User: The target is the 23S rRNA (guanosine-2'-O-)-methyltransferase RlmB from Rhodospirillales.

Target sequence: MSRRPSRSSASRAARASENRAPEDRPSGERSFEGRSSGGRSSGGRSSAAGYWMYGLHAVEAALRNAERDVHELLVTKEALSALEARQVPIRISPNVVERQRLDHLCERDAVHQGVCMRVEPLTPPYLDDVLSGREGPLLILDQVTDPRNIGAILRSAAAFGAAALVVQDRNTPQEGGALAKAASGALDVVPILREVNLSRIIAQLQNAGLWTVGLDAGGSVLNGQGFAGRRVALVLGAEGAGLRRLTRESCDEIASVYMPGDMESLNVSNAAAVALYELVRPA

Starting minibinder: NDDDYDFDDFTDPKTLLLFVFYLNRYLDERAADPGLTARQRFRLSLASDWLQEMKAFINRRFS

In silico complex, binder last:
């Protein structure tokens, strides 16, 4: 599966993301994990294709996403009725089961809400396609690796209209049930780009005309009105440690978020939400 | 109950109410835009559902 819509010729040089030496296999029948070009194609997979996604919002968003390859839907009568009441397109035949079947299928403490769906991970778009085809700021995570924080950041990105989330490839969890549940549908509306070298992606965004803003202590208070219509890439670091030095030095600007009261710091997911609102709020 | 969201990071009710206020205001303004694509409408409806669940969480936790 591969094809690459082209952008203007001036911007085509930004192909640093995982390649799909395209052109090579279609199709299309296998999605693979990992950052290599294709993963595996075998008749007897060592584990089931894809992963089990669970939770009503996650499953609804995946069913509404035509790009999401879905394989199997197990659902209680009650959860199916809830999906139907929300006019969710049930585009594969549901297997109506008792809750106990789902309790054994999903992760031990998973809150599945009566629905589990086996899906393929999404294929990340190329950066050029994000920049040309999606509006809104980009978010870049430096050393943010907890799937709960990443999921919460994805929810804020979806709510405030961010175009994509960029994560470092090493030590960030792959798409899977825990991340999908934490993102609660946002995985199917905000693409994740995985990058080996954050300084390189920051430079690519700068060359594409984006203004890169690192959030860290000691920066000027972020003011979304101060960017004069420029597209922003917002860079967030780990709680406590903040941005790594090379990442911080790569940004065009370092800013902080305004918080009323006397809180010493915010969780990174809360900082993301406040910063995104500041970037997109009306005057 | 079965809650889709983990709001443990919002332990300060003033901070949580601030997020709810600004998200609500943003969603109201975006819903009035006649030029929304289907994708944009869906992400706003999803965020609207999350907002309602945050409000319910606040009522259970801090009322």
């Amino acid at each position: 599966m591969s094809r690459r819509p082209s952008r203007s010729s001036a911007s085509r040089a930004a192909r640093a993301s995982e390649n799909r030496a395209p052109e090579d296999r279609p199709s299309g029948e296998r999605s693979f994990e990992g950052r290599s070009s294709g993963g595996r194609s075998s008749g007897g997979r060592s584990s089931a294709a894809g992963y089990w996604m669970y939770g009503l919002h996650a499953v609804e968003a995946a069913l509404r996403n035509a790009e999401r390859d879905v394989h199997e839907l197990l659902v209680t009568k009650e959860a199916l009725s809830a999906l139907e009441a929300r006019q969710v397109p049930i585009r594969i035949s549901p297997n109506v089961v008792e809750r106990q079947r789902l309790d054994h299928l999903c992760e031990r403490d998973a809150v599945h809400q009566g629905v589990c769906m086996r899906v393929e991970p999404l294929t990340p778009p190329y950066l050029d396609d994000v920049l040309s085809g999606r509006e809104g700021p980009l978010l870049i995570l430096d050393q943010v690796t907890d799937p709960r924080n990443i999921g919460a950041i994805l929810r804020s990105a979806a709510a405030f209209g961010a175009a994509a989330l960029v994560v470092q490839d090493r030590n960030t969890p792959q798409e899977g049930g825990a991340l999908a549940k934490a993102a609660s549908g946002a995985l199917d509306v905000v693409p994740i780009l995985r990058e080996v070298n954050l300084s390189r992606i920051i430079a690519q965004l700068q060359n594409a005309g984006l203004w890169t803003v690192g959030l860290d202590a000691g920066g000027s208070v972020l003011n979304g009105q101060g960017f004069a219509g420029r597209r922003v890439a917002l860079v967030l670091g780990a709680e406590g440690a903040g941005l790594r030095r090379l990442t911080r030095e790569s940004c065009d600007e370092i800013a902080s978020v305004y918080m009323p009261g006397d809180m010493e710091s915010l969780n990174v997911s809360n900082a993301a939400a406040v910063a995104l609102y500041e970037l997109v709020r009306p005057a | 109950n079965d809650d889709d969201y983990d709001f443990d990071d919002f332990t300060d009710p003033k901070t949580l109410l601030l997020f709810v206020f600004y998200l609500n205001r943003y969603l109201d303004e975006r819903a009035a835009d006649p030029g929304l694509t289907a994708r944009q409408r869906f992400r706003l409806s999803l965020a609207s559902d999350w907002l309602q669940e945050m409000k319910a969480f606040i009522n259970r936790r801090f009322s």

All structures and binding outcomes here are computed predictions, not assay results.

What do the binder substitutions F19L and W50F do?

Model: They are predicted to weaken binding greatly, so the starting design remains the incumbent. Binder F19, on helix 1, only grazes target N270, but W50, on helix 2, rests against target R155, A158 and A186 and hydrogen-bonds to the S184 backbone. Phenylalanine is smaller and lacks the indole NH, a plausible cause, though the mutant cannot be placed reliably on the target.

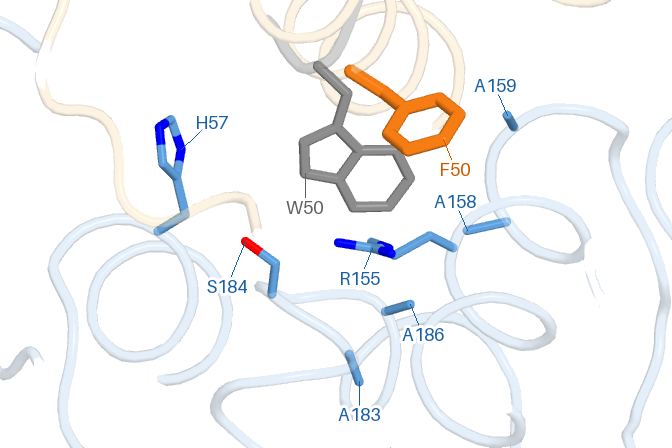
W50F is shown near target R155, A158, S184 and A186, with the old side chain gray, the new one orange and target residues blue. Here and below, any dashes link polar atoms that lie close in one sampled model; the text follows the consensus of the predictions, so the two can differ.

User: What about D2T with L23M?

Model: This pair is expected to hurt and is dropped. Binder loop residue D2 forms a salt bridge with target R99 and touches V111, whereas neutral threonine finds no lasting partner. On helix 1, both L23 and M23 meet target F160. The lost charge pair may matter, but so may methionine's flexibility.

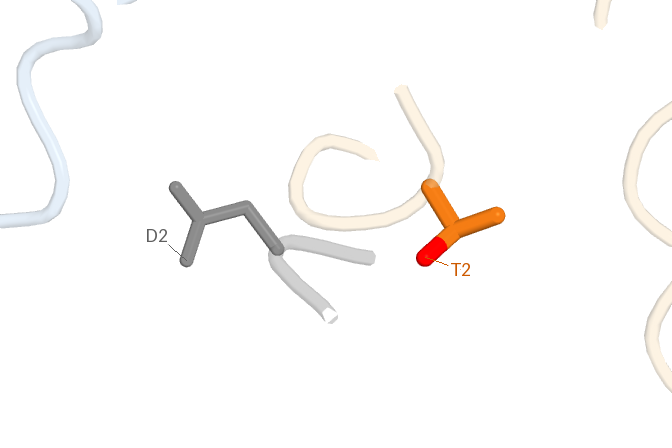
D2T is shown with the old binder laid onto the new pose and no target residue near enough to draw.

User: And R25Y with W50I?

Model: The mutant is computed to be strongly unfavorable, and the incumbent stays. Binder R25, on helix 1, only brushes target Y277, while isoleucine removes W50's broad ring and hydrogen-bond donor. That makes W50I the likelier cause, but there is no dependable pose to inspect.

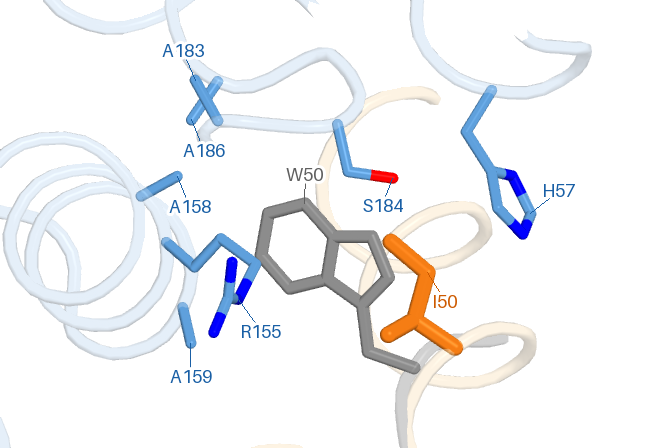
W50I is shown laid onto the earlier design's pose, near target R155, A158, S184 and A186.

User: How do D6A and Q40E fare?

Model: Together they are predicted to strengthen binding, giving a new incumbent. Binder loop residue D6 gives up its salt bridge to target R148, and alanine just skims R155. On helix 2, Q40 hardly reaches target E135, and E40 has no stable contact. Elsewhere, binder Y5 loses its packing, while R43 gains contact with target A158 and a hydrogen bond to the A159 backbone. These mixed changes do not clearly explain the gain.

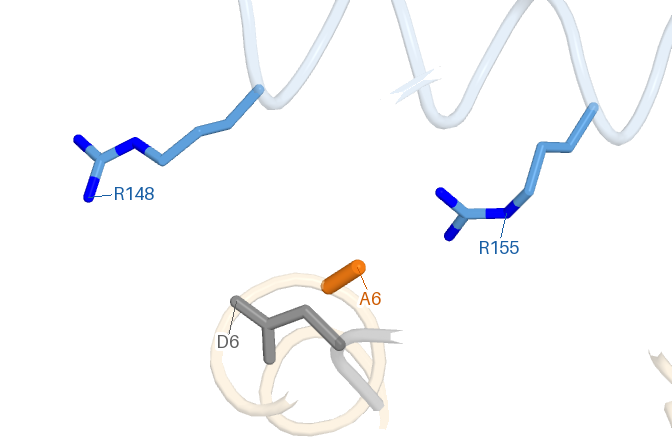
D6A is shown beside target R148 and R155.

User: What does F19I do?

Model: It is expected to help and is carried forward. On helix 1, binder F19 lies against target A273, while isoleucine reaches both A273 and N270. Binder K14 also picks up target P260. A compact, branched side chain seems to fit this spot better than a flat ring.

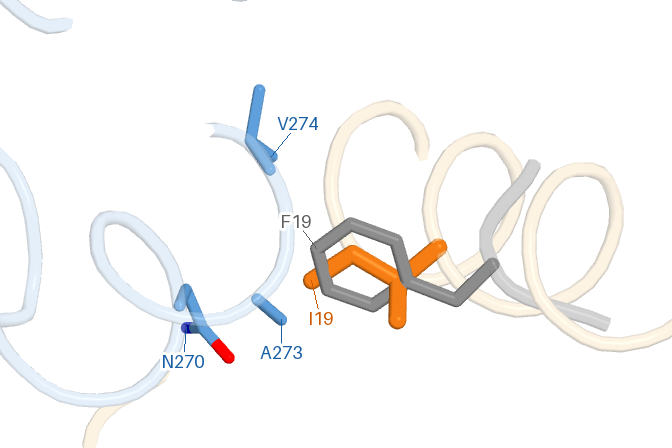
F19I is shown with target N270, A273 and V274.

User: What happens with D4T and I19V?

Model: Predicted binding is essentially unchanged, so the incumbent keeps D4 and I19. Neither side chain at binder loop position 4 holds on to the target. Valine preserves the contacts with target N270 and A273, although binder F10 loses N270. A slightly smaller branched residue appears tolerable.

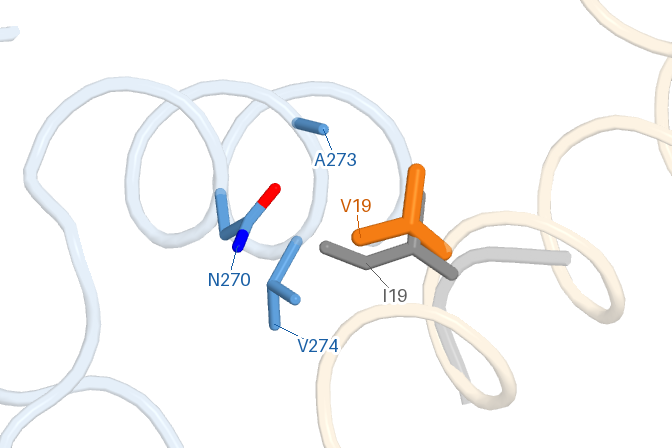
I19V is shown with target N270, A273 and V274.

User: And T15N with W50F?

Model: Binding is predicted to weaken sharply, and neither is kept. On helix 1, binder T15 touches target M259 and N270, but asparagine retains only M259. Binder F50 still meets target R155, as W50 does in the incumbent. W50F recurs in unfavorable pairs, which casts suspicion on it without isolating it.

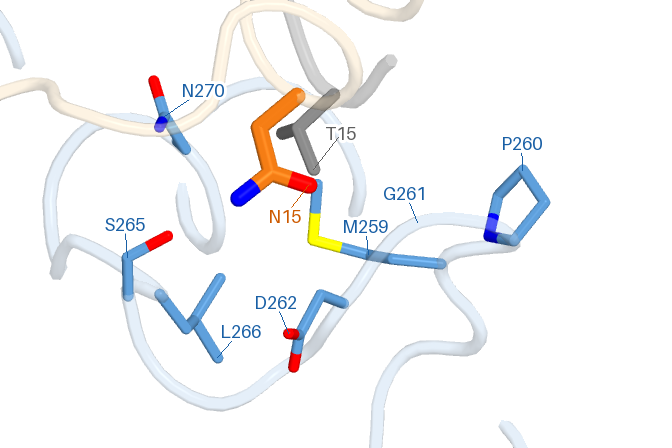
T15N is shown near target M259, S265, L266 and N270.

User: How about D49P?

Model: It is computed to be highly unfavorable and is discarded. Proline touches target H57, as binder D49 does, but it lacks a backbone NH and probably distorts helix 2. Distant losses fit a shifted binder: F10 and T15 leave target N270, and K14 leaves target P260.

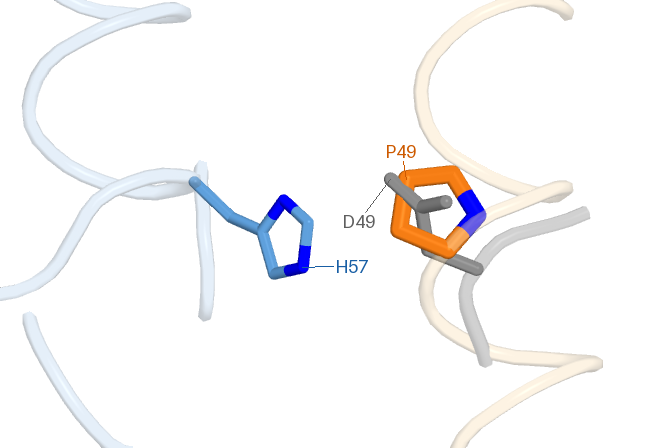
D49P is shown beside target H57.

User: What do Y5N and I19A do?

Model: They are expected to hurt badly, so the incumbent stands. Binder loop residue Y5 has no persistent contact at this stage, whereas I19 sits against target N270 and A273. Alanine may be too small for the space that isoleucine or valine fills. Without a trustworthy pose this is uncertain, and Y5N may contribute.

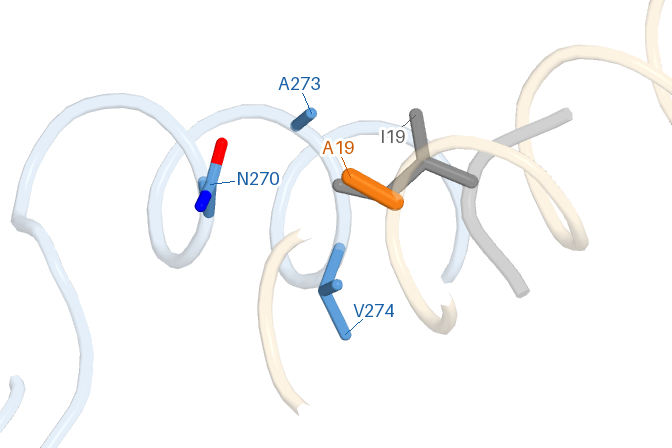
I19A is shown with target N270, A273 and V274.

User: What about R25E with D49P?

Model: This mutant is predicted to weaken binding severely and is set aside. Binder E25 hydrogen-bonds to target Y277, which R25 only brushes. Binder P49 keeps target H57, but R43 loses target A158. Since D49P alone is computed to be very unfavorable, the new bond probably cannot offset it.

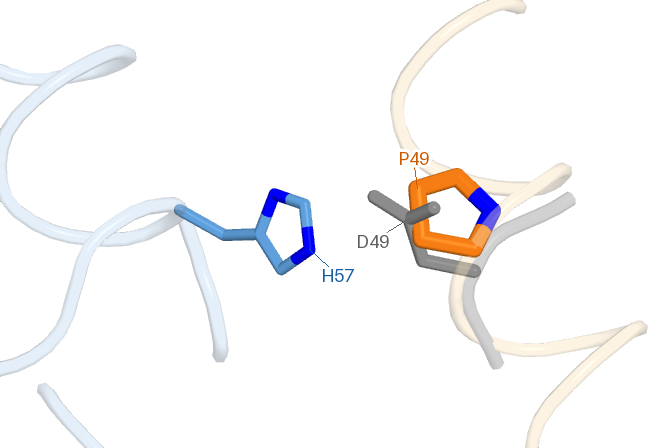
D49P is shown next to target H57.

User: What does Y26L do?

Model: It is expected to hurt greatly, so the incumbent keeps tyrosine. On helix 1, binder Y26 nestles against target F160, Y277 and V280. Leucine is also hydrophobic, but probably lacks the reach and flat surface to span this largely aromatic patch. The mutant has no reliable pose to confirm that.

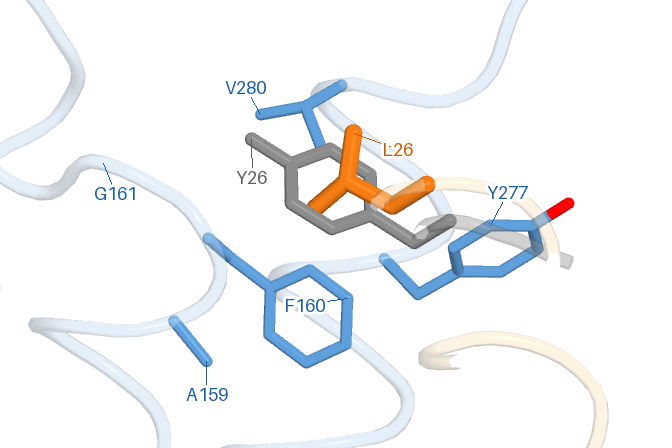
Y26L is shown with target F160, Y277 and V280.

User: How do D9I and T15Q fare?

Model: The pair is computed to be favorable and joins the incumbent. Binder loop residue D9 scarcely reaches target N149 and N267, whereas isoleucine lies against R148 and N149 and uses its backbone to hydrogen-bond to N267.

Binder T15 touches target M259 and N270. Glutamine contacts M259, M263 and L266, and hydrogen-bonds to N270 and the backbones of S265 and N267. Its longer reach plausibly suits this target loop, though binder K14 loses target P260 and neither substitution can take sole credit.

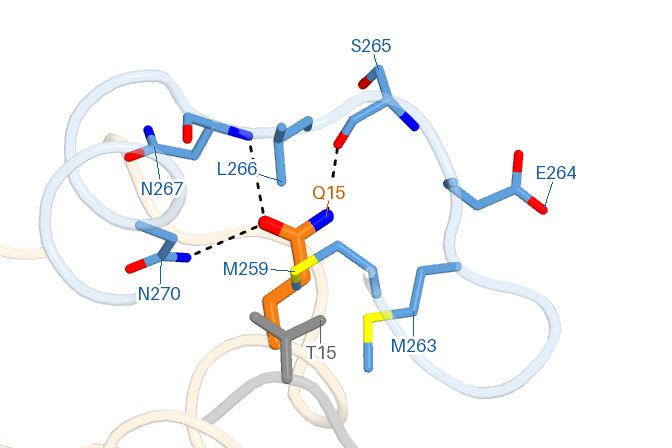
T15Q is shown among target M259, M263, S265, L266, N267 and N270.

User: And L18F with W50Q?

Model: They are expected to hurt considerably and are not adopted. On helix 1, binder F18 keeps target P260 but trades leucine's M259 and M263 contacts for L266 and V274. Binder Q50 keeps target R155 but loses A152, and binder E53 loses its salt bridge to R155. New binder loop contacts with target R148 and R155 apparently fall short. Losing the indole is again a plausible cause.

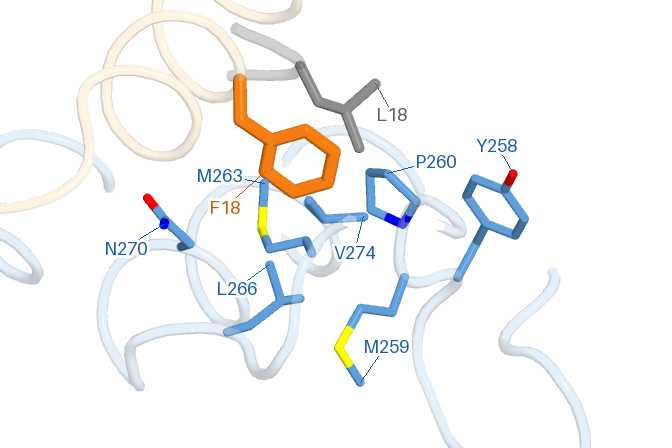
L18F is shown near target M259, P260, M263, L266 and V274.

User: What happens with D2Y and D49S?

Model: They are predicted to strengthen binding, and both are kept. Binder loop residue D2 grazes target D109, and tyrosine only skims V111 and Q113. On helix 2, serine gives up D49's hydrogen bond and most of its contact with target H57. Neither change directly explains the gain. It may come from loop repositioning, as binder D3 gains a salt bridge to target K181 and the binder A6 backbone hydrogen-bonds to target R155, although binder F10 and Q15 lose some contacts.

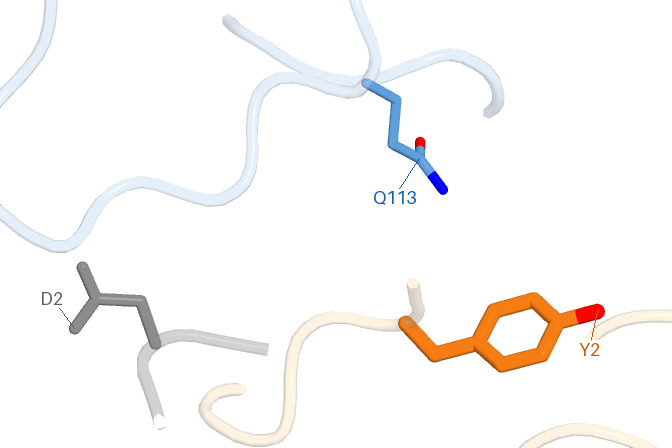
D2Y is shown near target Q113, with the old binder laid onto the new pose.

User: Which design is best overall, and what does this target want?

Model: The best carries D2Y, D6A, D9I, T15Q, F19I, Q40E and D49S. It is predicted to bind far better than the start, with a confidently modelled interface.

Final sequence: NYDDYAFDIFTDPKQLLLIVFYLNRYLDERAADPGLTARERFRLSLASSWLQEMKAFINRRFS

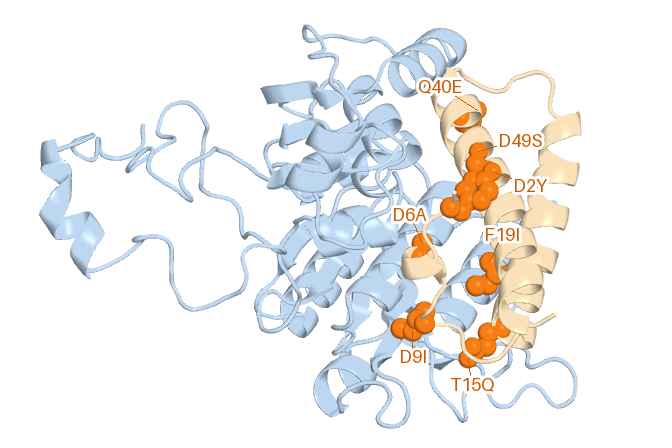
The final complex is shown with the target pale blue, the binder pale orange and side chains that differ from the start as orange spheres.

The predictions favor two large aromatic anchors on the binder: Y26 against target F160, Y277 and V280, and W50 against target R155, A158 and A186, with hydrogen bonds to S184. Every mutant replacing W50 fares much worse, though each carries a second substitution. Binder Y22, L23, F42, R43 and L46 supply further packing.

They also favor isoleucine or valine at binder position 19 and, as a pair, hydrophobic I9 beside target R148 and N149 with long, polar Q15 reaching target S265 and N270. Acidic binder D3 and D8 meet target K181 and R148, whereas the aspartates at 2, 6, 9 and 49 appear dispensable. The predictions argue against shrinking either anchor, placing proline at 49 in helix 2 and, less certainly, trimming position 19 to alanine.